# Minibinder variants against a Flavobacterium GreAB transcription elongation factor

The binder covers a surface on transcription elongation factor GreAB, from an unclassified Flavobacterium, where exposed hydrophobic side chains on strands and loops lie among charged residues. The starting design is a helical minibinder of 64 residues. Structures and outcomes here are computed, so every statement about binding is a prediction from a modeled interface.

Target sequence (possibly a single domain): MKPIVKQTDYSIITNIIQSLPYYKKTKEVELMLEELKKAYIIPDDDIKADIIQMYSRFEVEDVDSKKTFTLSITPPEMADFKEKKISIFSPLAVGLFGYGKGMTVEWMLPGGFKKLYIKSVFLQQAVK

Starting binder: PLTDEEVRILITLFQSGDPDAYNSPEVRELVRKLVDEIKDIDFLQLILSPPAWDVILEIIKEQQ

Structure prediction before any mutation:
């Protein structure tokens, strides 16, 4: 029900939000902030890699269509749709951040309400 | 096909909440190139905010 977010990610995301110019404070940015406010914030050492966090690569399934997507979550400046790297402030990322392998998340996306099953999650290293 | 520079422009555009960013014919043509090159529209709906997604829908409707 509540997302699980490690302290470092909480700090990074909130710092990014504070520094955004007004025209980049989208609805998704506001939703991410709301999700972080209700999250369980835990020490970095306590979070398991199968929880979606900054730099996670994960496989998600649309339950109704059975279509799957493999994506990575990044800070906004590292987003690249050709590499399937999505911003932490993308609609999908806001819905899945802090949830983990084996969970089904229901989220309103621009194309409609979706049930999204998290099939796999693993953490990639930060940028070299 | 989209160049690396055009991809960078699109990424920056998609992070803006300003719907007026999509008003220029040049920007709309870049979005059209994306729609033509991306085979998986379902992926785009997962990642794009309403201003960008609305333009995608307009372009798809125009191509029908």
């Amino acid at each position: 029900m509540k997302p699980i977010v490690k302290q470092t990610d909480y700090s990074i995301i909130t710092n990014i939000i504070q520094s955004l110019p007004y025209y980049k404070k989208t609805k998704e940015v506001e939703l991410m902030l709301e999700e972080l406010k209700k999250a369980y914030i835990i020490p970095d050492d306590d979070i398991k890699a199968d929880i979606i966090q900054m730099y996670s690569r994960f496989e998600v399934e649309d339950v109704d269509s059975k279509k799957t997507f493999t994506l990575s979550i990044t800070p906004p400046e590292m987003a690249d749709f050709k590499e399937k790297k999505i911003s932490i402030f993308s609609p999908l990322a806001v819905g899945l951040f802090g949830y983990g392998k084996g969970m089904t998340v229901e989220w309103m996306l621009p194309g409609g309400f979706k049930k999204l099953y998290i099939k796999s999650v693993f953490l990639q290293q930060a940028v070299k | 096909p989209l160049t690396d520079e055009e991809v960078r422009i699109l990424i920056t555009l998609f992070q803006s909440g300003d719907p007026d960013a999509y008003n220029s014919p040049e920007v709309r043509e870049l979005v059209r190139k994306l729609v033509d090159e991306i085979k998986d529209i379902d992926f785009l709906q997962l990642i794009l905010s309403p201003p960008a997604w609305d333009v995608i829908l307009e372009i798809i409707k125009e191509q029908q």

In the starting model, binder V7, L10, I11, L34 and F43 gather around target F81. Binder helix 4 lies against target F69, L71, I86 and L92, while binder E37, D40 and D42 pair with target lysines. All mutations are in the binder, and each variant is made from and compared with the current lead, initially the starting design.

## 1. D40N+L46G+L48Y

Computed for D40N+L46G+L48Y: far weaker binding, with no reliable placement on the target. In the lead, binder D40 forms a salt bridge with target K67, L46 rests against target F69 and L92, and L48 is peripheral. Asparagine removes the charge, while glycine removes the hydrophobic side chain and may loosen helix 4. Either could contribute.

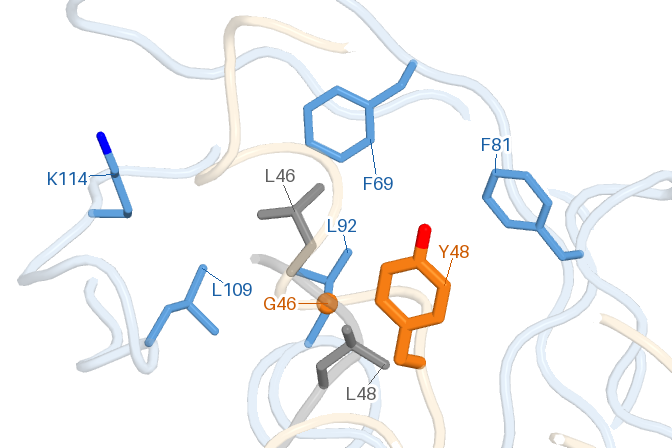
L46G and L48Y near target F69, L92 and L109, with old side chains gray, new ones orange and target residues blue. In every panel, a dashed line is a polar contact in that particular model; the text counts only contacts that most of the models share.

## 2. I11V+D42E

The binder carrying I11V+D42E roughly matches the current lead in predicted binding. The smaller valine in helix 1 keeps target A79 and F81 but loses D80. Glutamate preserves the salt bridge to target K67 and the contact with F69, suggesting that either acid suits position 42. The lead stays.

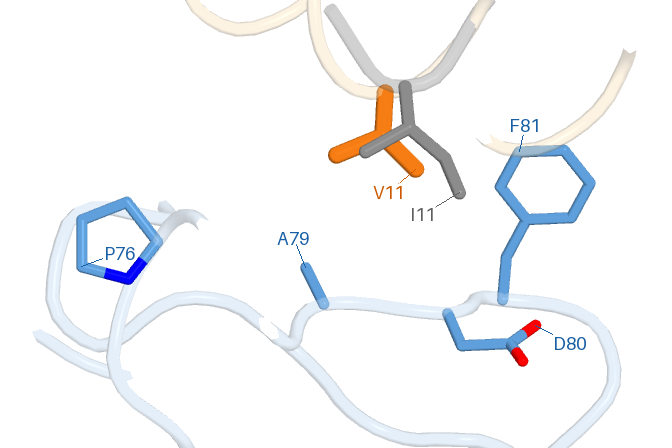
I11V beside target A79, D80 and F81.

## 3. V7Y+I11S

In the V7Y+I11S variant, modeled recognition of the target is poorer. Tyrosine retains target K82 but leaves F81, and serine keeps only F81 of the loop residues that isoleucine covered. Binder L10, Q15 and G17 also lose contacts. Although binder I38 now reaches target F81, helix 1 appears less well seated.

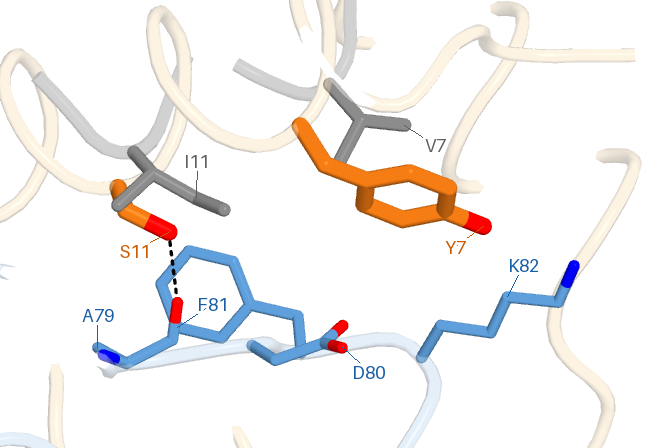
I11S and V7Y at the target loop from A79 to K82.

## 4. L2F+I11V

L2F+I11V is a predicted loss for binding. Phenylalanine near the binder's N terminus gains contact with target F81 and a backbone hydrogen bond to K82, but V11 now touches only target A79. The salt bridge from binder E37 to target K82 disappears. Since I11V is tolerated in variant 2, the phenylalanine may be disturbing the arrangement around this loop.

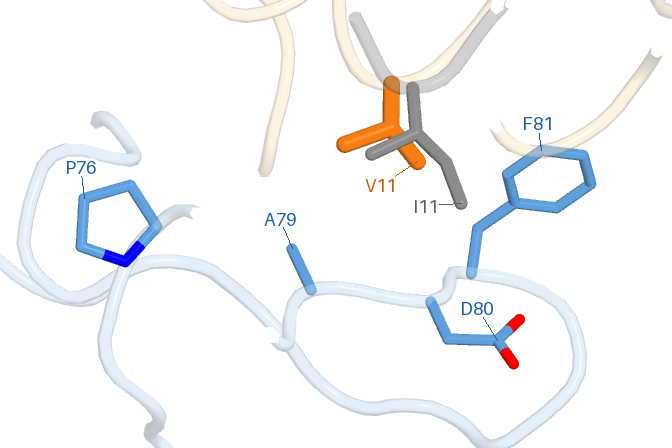
I11V with target P76, A79, D80 and F81.

## 5. V7A+L10V+I11Y

Under V7A+L10V+I11Y, predicted binding is worse, and the binder's position is uncertain. All three original residues contact target F81 from helix 1. Shrinking two and enlarging the third plausibly spoils the fit around that ring.

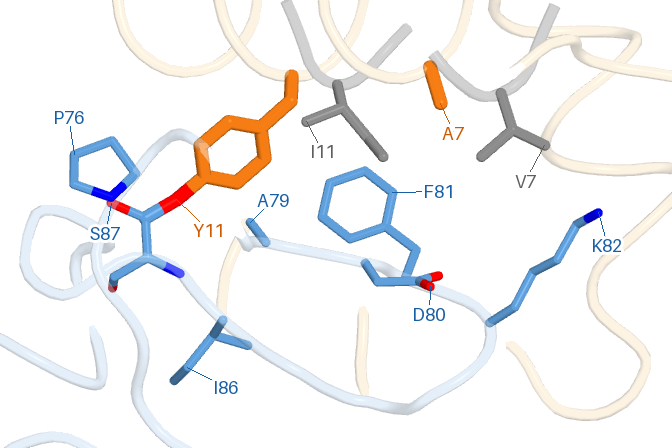
I11Y and V7A near target A79, D80, F81 and K82.

## 6. Q15Y+F43W+L48Y

Computed for Q15Y+F43W+L48Y: much weaker binding, without a dependable model of the complex. Binder F43 normally sits among target F69, L71, F81, K84 and I86, where tryptophan may be too bulky. Tyrosine also replaces the Q15 amide that hydrogen-bonds to the backbone of target P76, and enlarges peripheral position 48, so the cause is unresolved.

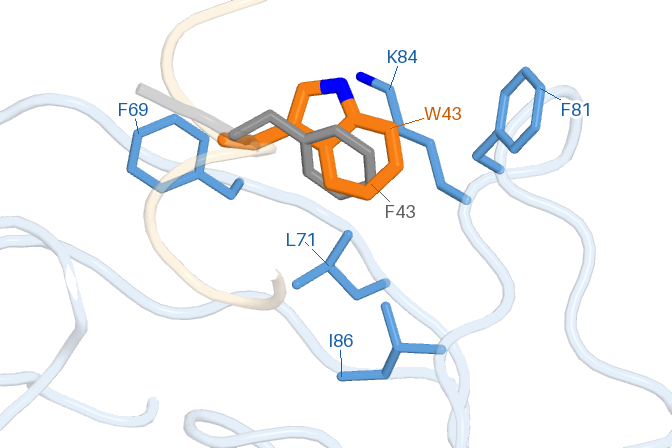
F43W among target F69, L71, F81, K84 and I86.

## 7. D18H+F43A

The binder with D18H+F43A is predicted to fall far short of the current lead and adopts no convincing binding mode. Binder D18 lies in a loop with no lasting target contact. The likelier cause is alanine at position 43, which would leave a largely hydrophobic pocket unfilled.

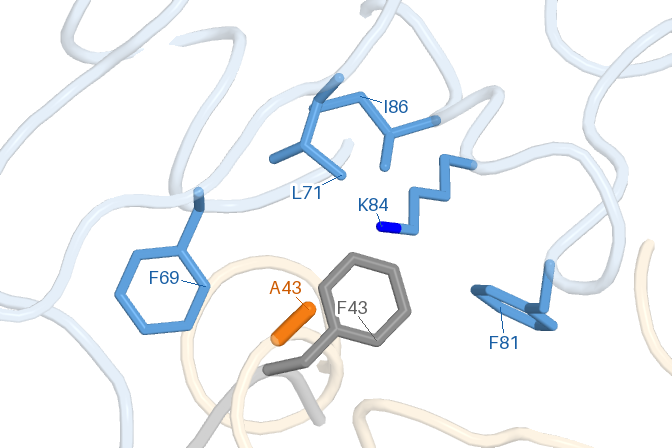
F43A with target F69, L71, F81, K84 and I86.

## 8. E37N+L46V+L48M

In the E37N+L46V+L48M variant, predicted recognition is far poorer, and no trustworthy complex emerges. Asparagine cannot keep binder E37's salt bridge to target K82. Valine, shorter than leucine and less suited to a helix, may fit poorly against target F69 and L92. The part played by M48 is unknown.

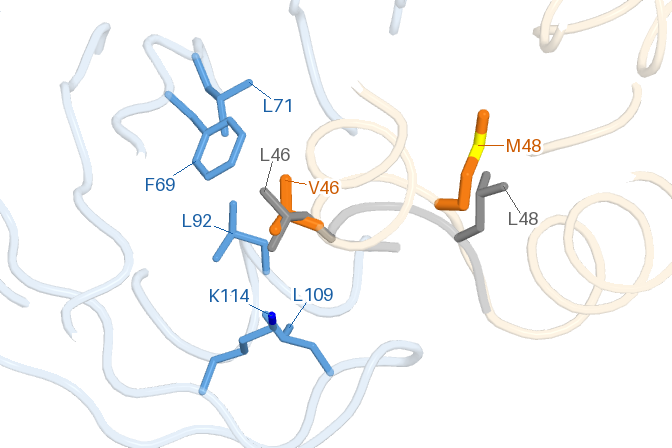
L46V and L48M near target F69, L71, L92 and L109.

## 9. F14W+G17S+D18S

F14W+G17S+D18S is computed to be a loss for binding. Tryptophan meets target F81 more fully than phenylalanine did. Binder S17 keeps the backbone hydrogen bond to target Y23, adds a side-chain bond to the same residue and reaches T26; S18 stays off the interface. Binder F43 loses target I86, but the contacts, mostly gains, do not readily explain the result.

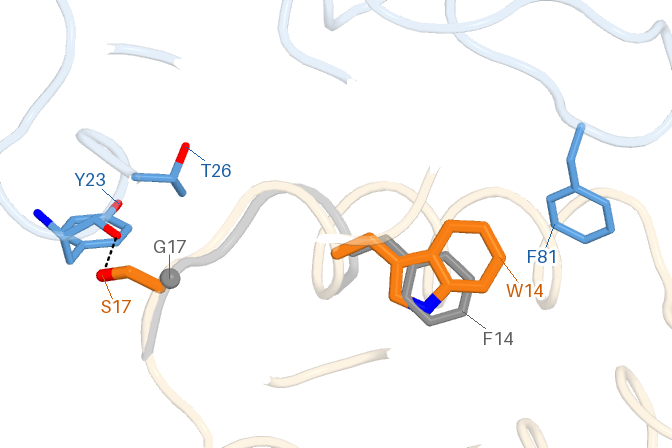
G17S and F14W with target Y23, T26 and F81.

## 10. F43L+I47L

Under F43L+I47L, modeled binding is much worse, and the docking is unreliable. Both helix 4 residues originally touch target I86. The mutations preserve hydrophobicity but remove an aromatic ring and shift a branch point, suggesting that this patch is sensitive to shape.

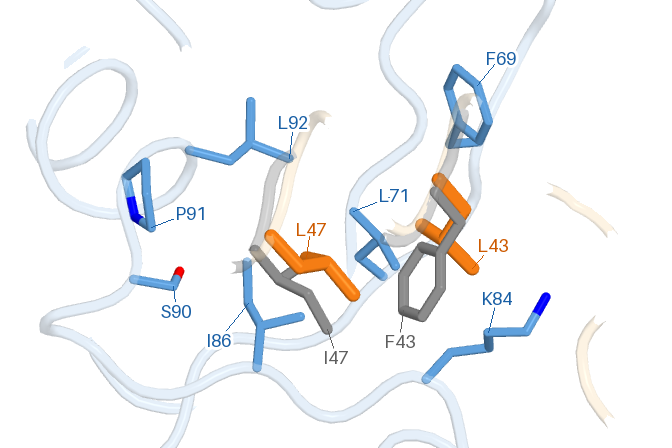
F43L and I47L near target F69, L71, I86 and L92.

## 11. Q15L+D42S

Computed for Q15L+D42S: far weaker binding, with no well-defined placement. Leucine cannot donate binder Q15's hydrogen bond to the backbone of target P76, and serine lacks the charge that pairs D42 with target K67. Losing polar anchors on separate helices may account for the drop.

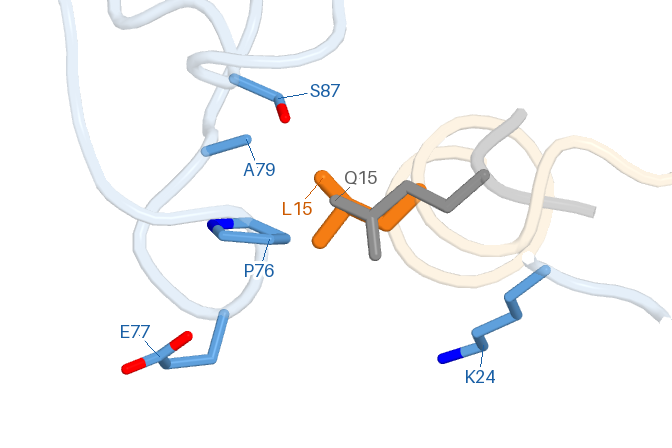
Q15L near target K24, P76 and E77, with the variant superimposed on the earlier design's pose.

## 12. I11M+S49R

The binder bearing I11M+S49R underperforms the current lead in predicted binding. Methionine retains target A79, D80 and F81. In the loop after helix 4, arginine replaces serine's hydrogen bond to target E28 with a salt bridge and touches target T26 and P91. These contacts do not explain the decline, though immobilizing long, flexible side chains can be costly.

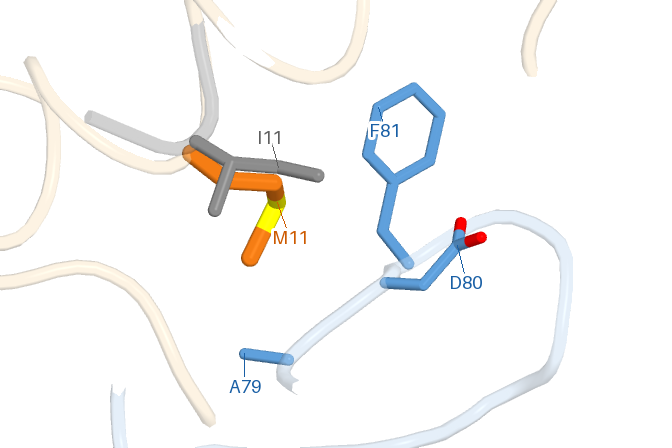
I11M against target A79, D80 and F81.

## 13. F43W+L46T

In the F43W+L46T variant, computed recognition is much poorer, and the bound position is unresolved. Both original residues contact target F69. Tryptophan may crowd the pocket, as suspected in variant 6, while threonine offers a shorter, more polar side chain to target L92.

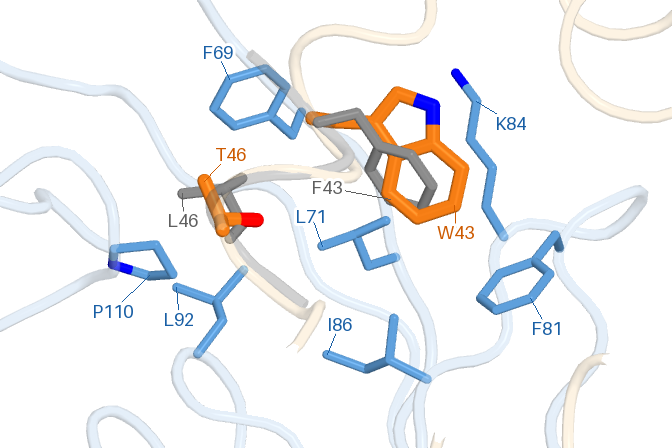
F43W and L46T near target F69, L71, F81 and L92.

## 14. F43Y+Q45E

F43Y+Q45E is a predicted gain for binding. Tyrosine keeps target F69, L71, F81 and K84, gives up I86, and hydrogen-bonds to the backbone of F81. Binder position 45, previously only grazing the target, now contacts G111 and hydrogen-bonds to its backbone. The pocket apparently accepts a phenylalanine-sized ring with an added hydroxyl, although either mutation could supply the gain. Both are carried forward in the new lead.

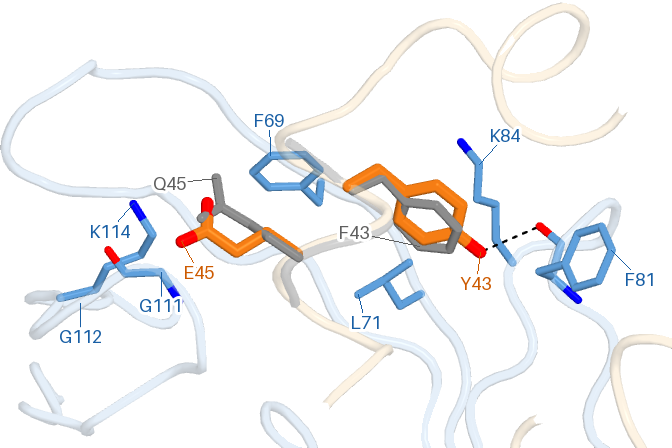
F43Y and Q45E with target F69, F81, G111 and K114.

## 15. I11Q+G17E

Under I11Q+G17E, predicted binding is worse than for the new lead. Glutamine hydrogen-bonds to the backbone of target A79 and still touches F81. Glutamate makes no lasting contact where glycine lay lightly against target Y23 and T26. Binder V7 and L10 lose target F81, and Q15 loses its bond to target P76, suggesting a shift of helix 1 that new contacts elsewhere do not offset.

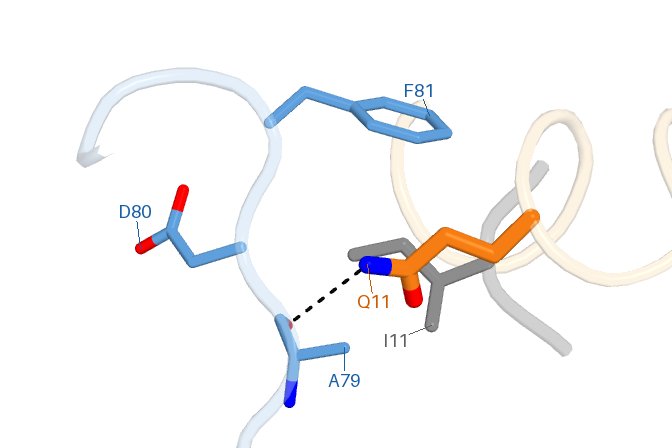
I11Q beside target A79, D80 and F81.

## 16. D4K+I11Q+S49G

Computed for D4K+I11Q+S49G: tighter binding. Binder Q11 now hydrogen-bonds to the backbone of both target A79 and F81 while lying against D80 and F81, and binder Q15 gains a bond to target K24. Glycine gives up serine's bond to target E28, and position 4 remains off the interface. Because I11Q also appears in variant 15, its value seems to depend on the accompanying mutations. All three enter the lead.

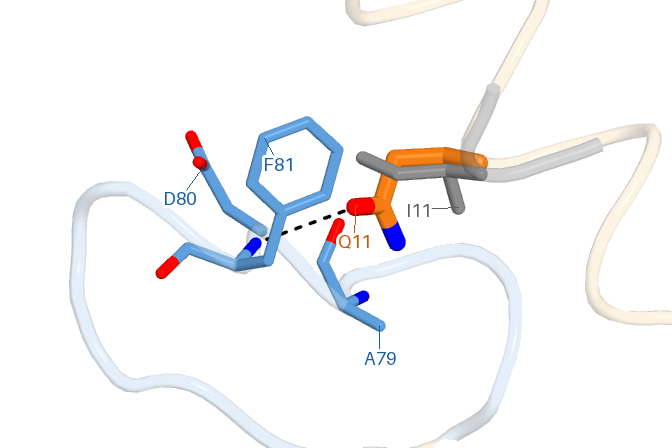
I11Q with the target loop residues A79, D80 and F81.

## 17. E5A+G17A

The binder carrying E5A+G17A is predicted to outperform the current lead. Alanine at 17 keeps the backbone hydrogen bond to target Y23 and adds contact with T26; it may also stiffen the loop. Position 5 has no lasting target contact before or after. The bond to the backbone of target A79 passes from binder Q11 to R8. Neither mutation is isolated, and both are kept.

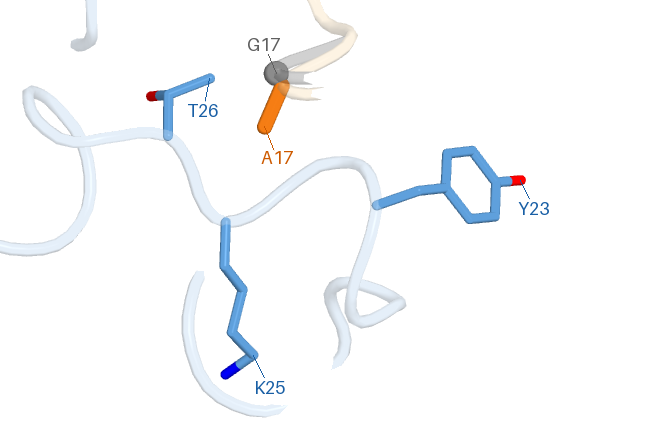
G17A near target Y23, K25 and T26.

## The final design

Variant 17 is the best overall, combining D4K+E5A+I11Q+G17A+F43Y+Q45E+S49G. Its interface is confidently modeled, and its predicted binding is far better than that of the starting design.

Final binder: PLTKAEVRILQTLFQSADPDAYNSPEVRELVRKLVDEIKDIDYLELILGPPAWDVILEIIKEQQ

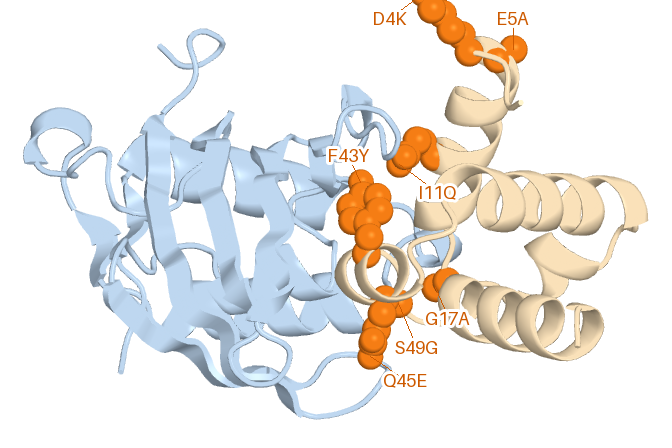
The final complex, with the target pale blue, the binder pale orange and side chains that differ from the start as orange spheres.

## What the predictions favor against this target

The predictions favor enclosing target F81 with hydrophobic side chains, including binder V7, L10, F14, L34 and I38. Binder position 43 suits phenylalanine or tyrosine, the latter also bonding to the target backbone. Leucine at 46 covers target F69 and L92, and isoleucine at 47 covers I86.

Around this core, the favored design places acids at binder positions 37, 40 and 42, facing target K82 and K67. Binder Q11 and E45 hydrogen-bond to exposed target backbone, Q15 engages target K24, and a small alanine at 17 fits against target Y23 and T26.

The models argue against tryptophan, leucine or alanine at binder position 43, against shortening L46 or replacing L48, and against neutralizing the interface acids. These cautions are inferences from combined mutations. Added bulk at the edges, as with binder F2, W14 or R49, brings new contacts but accompanies weaker predicted binding.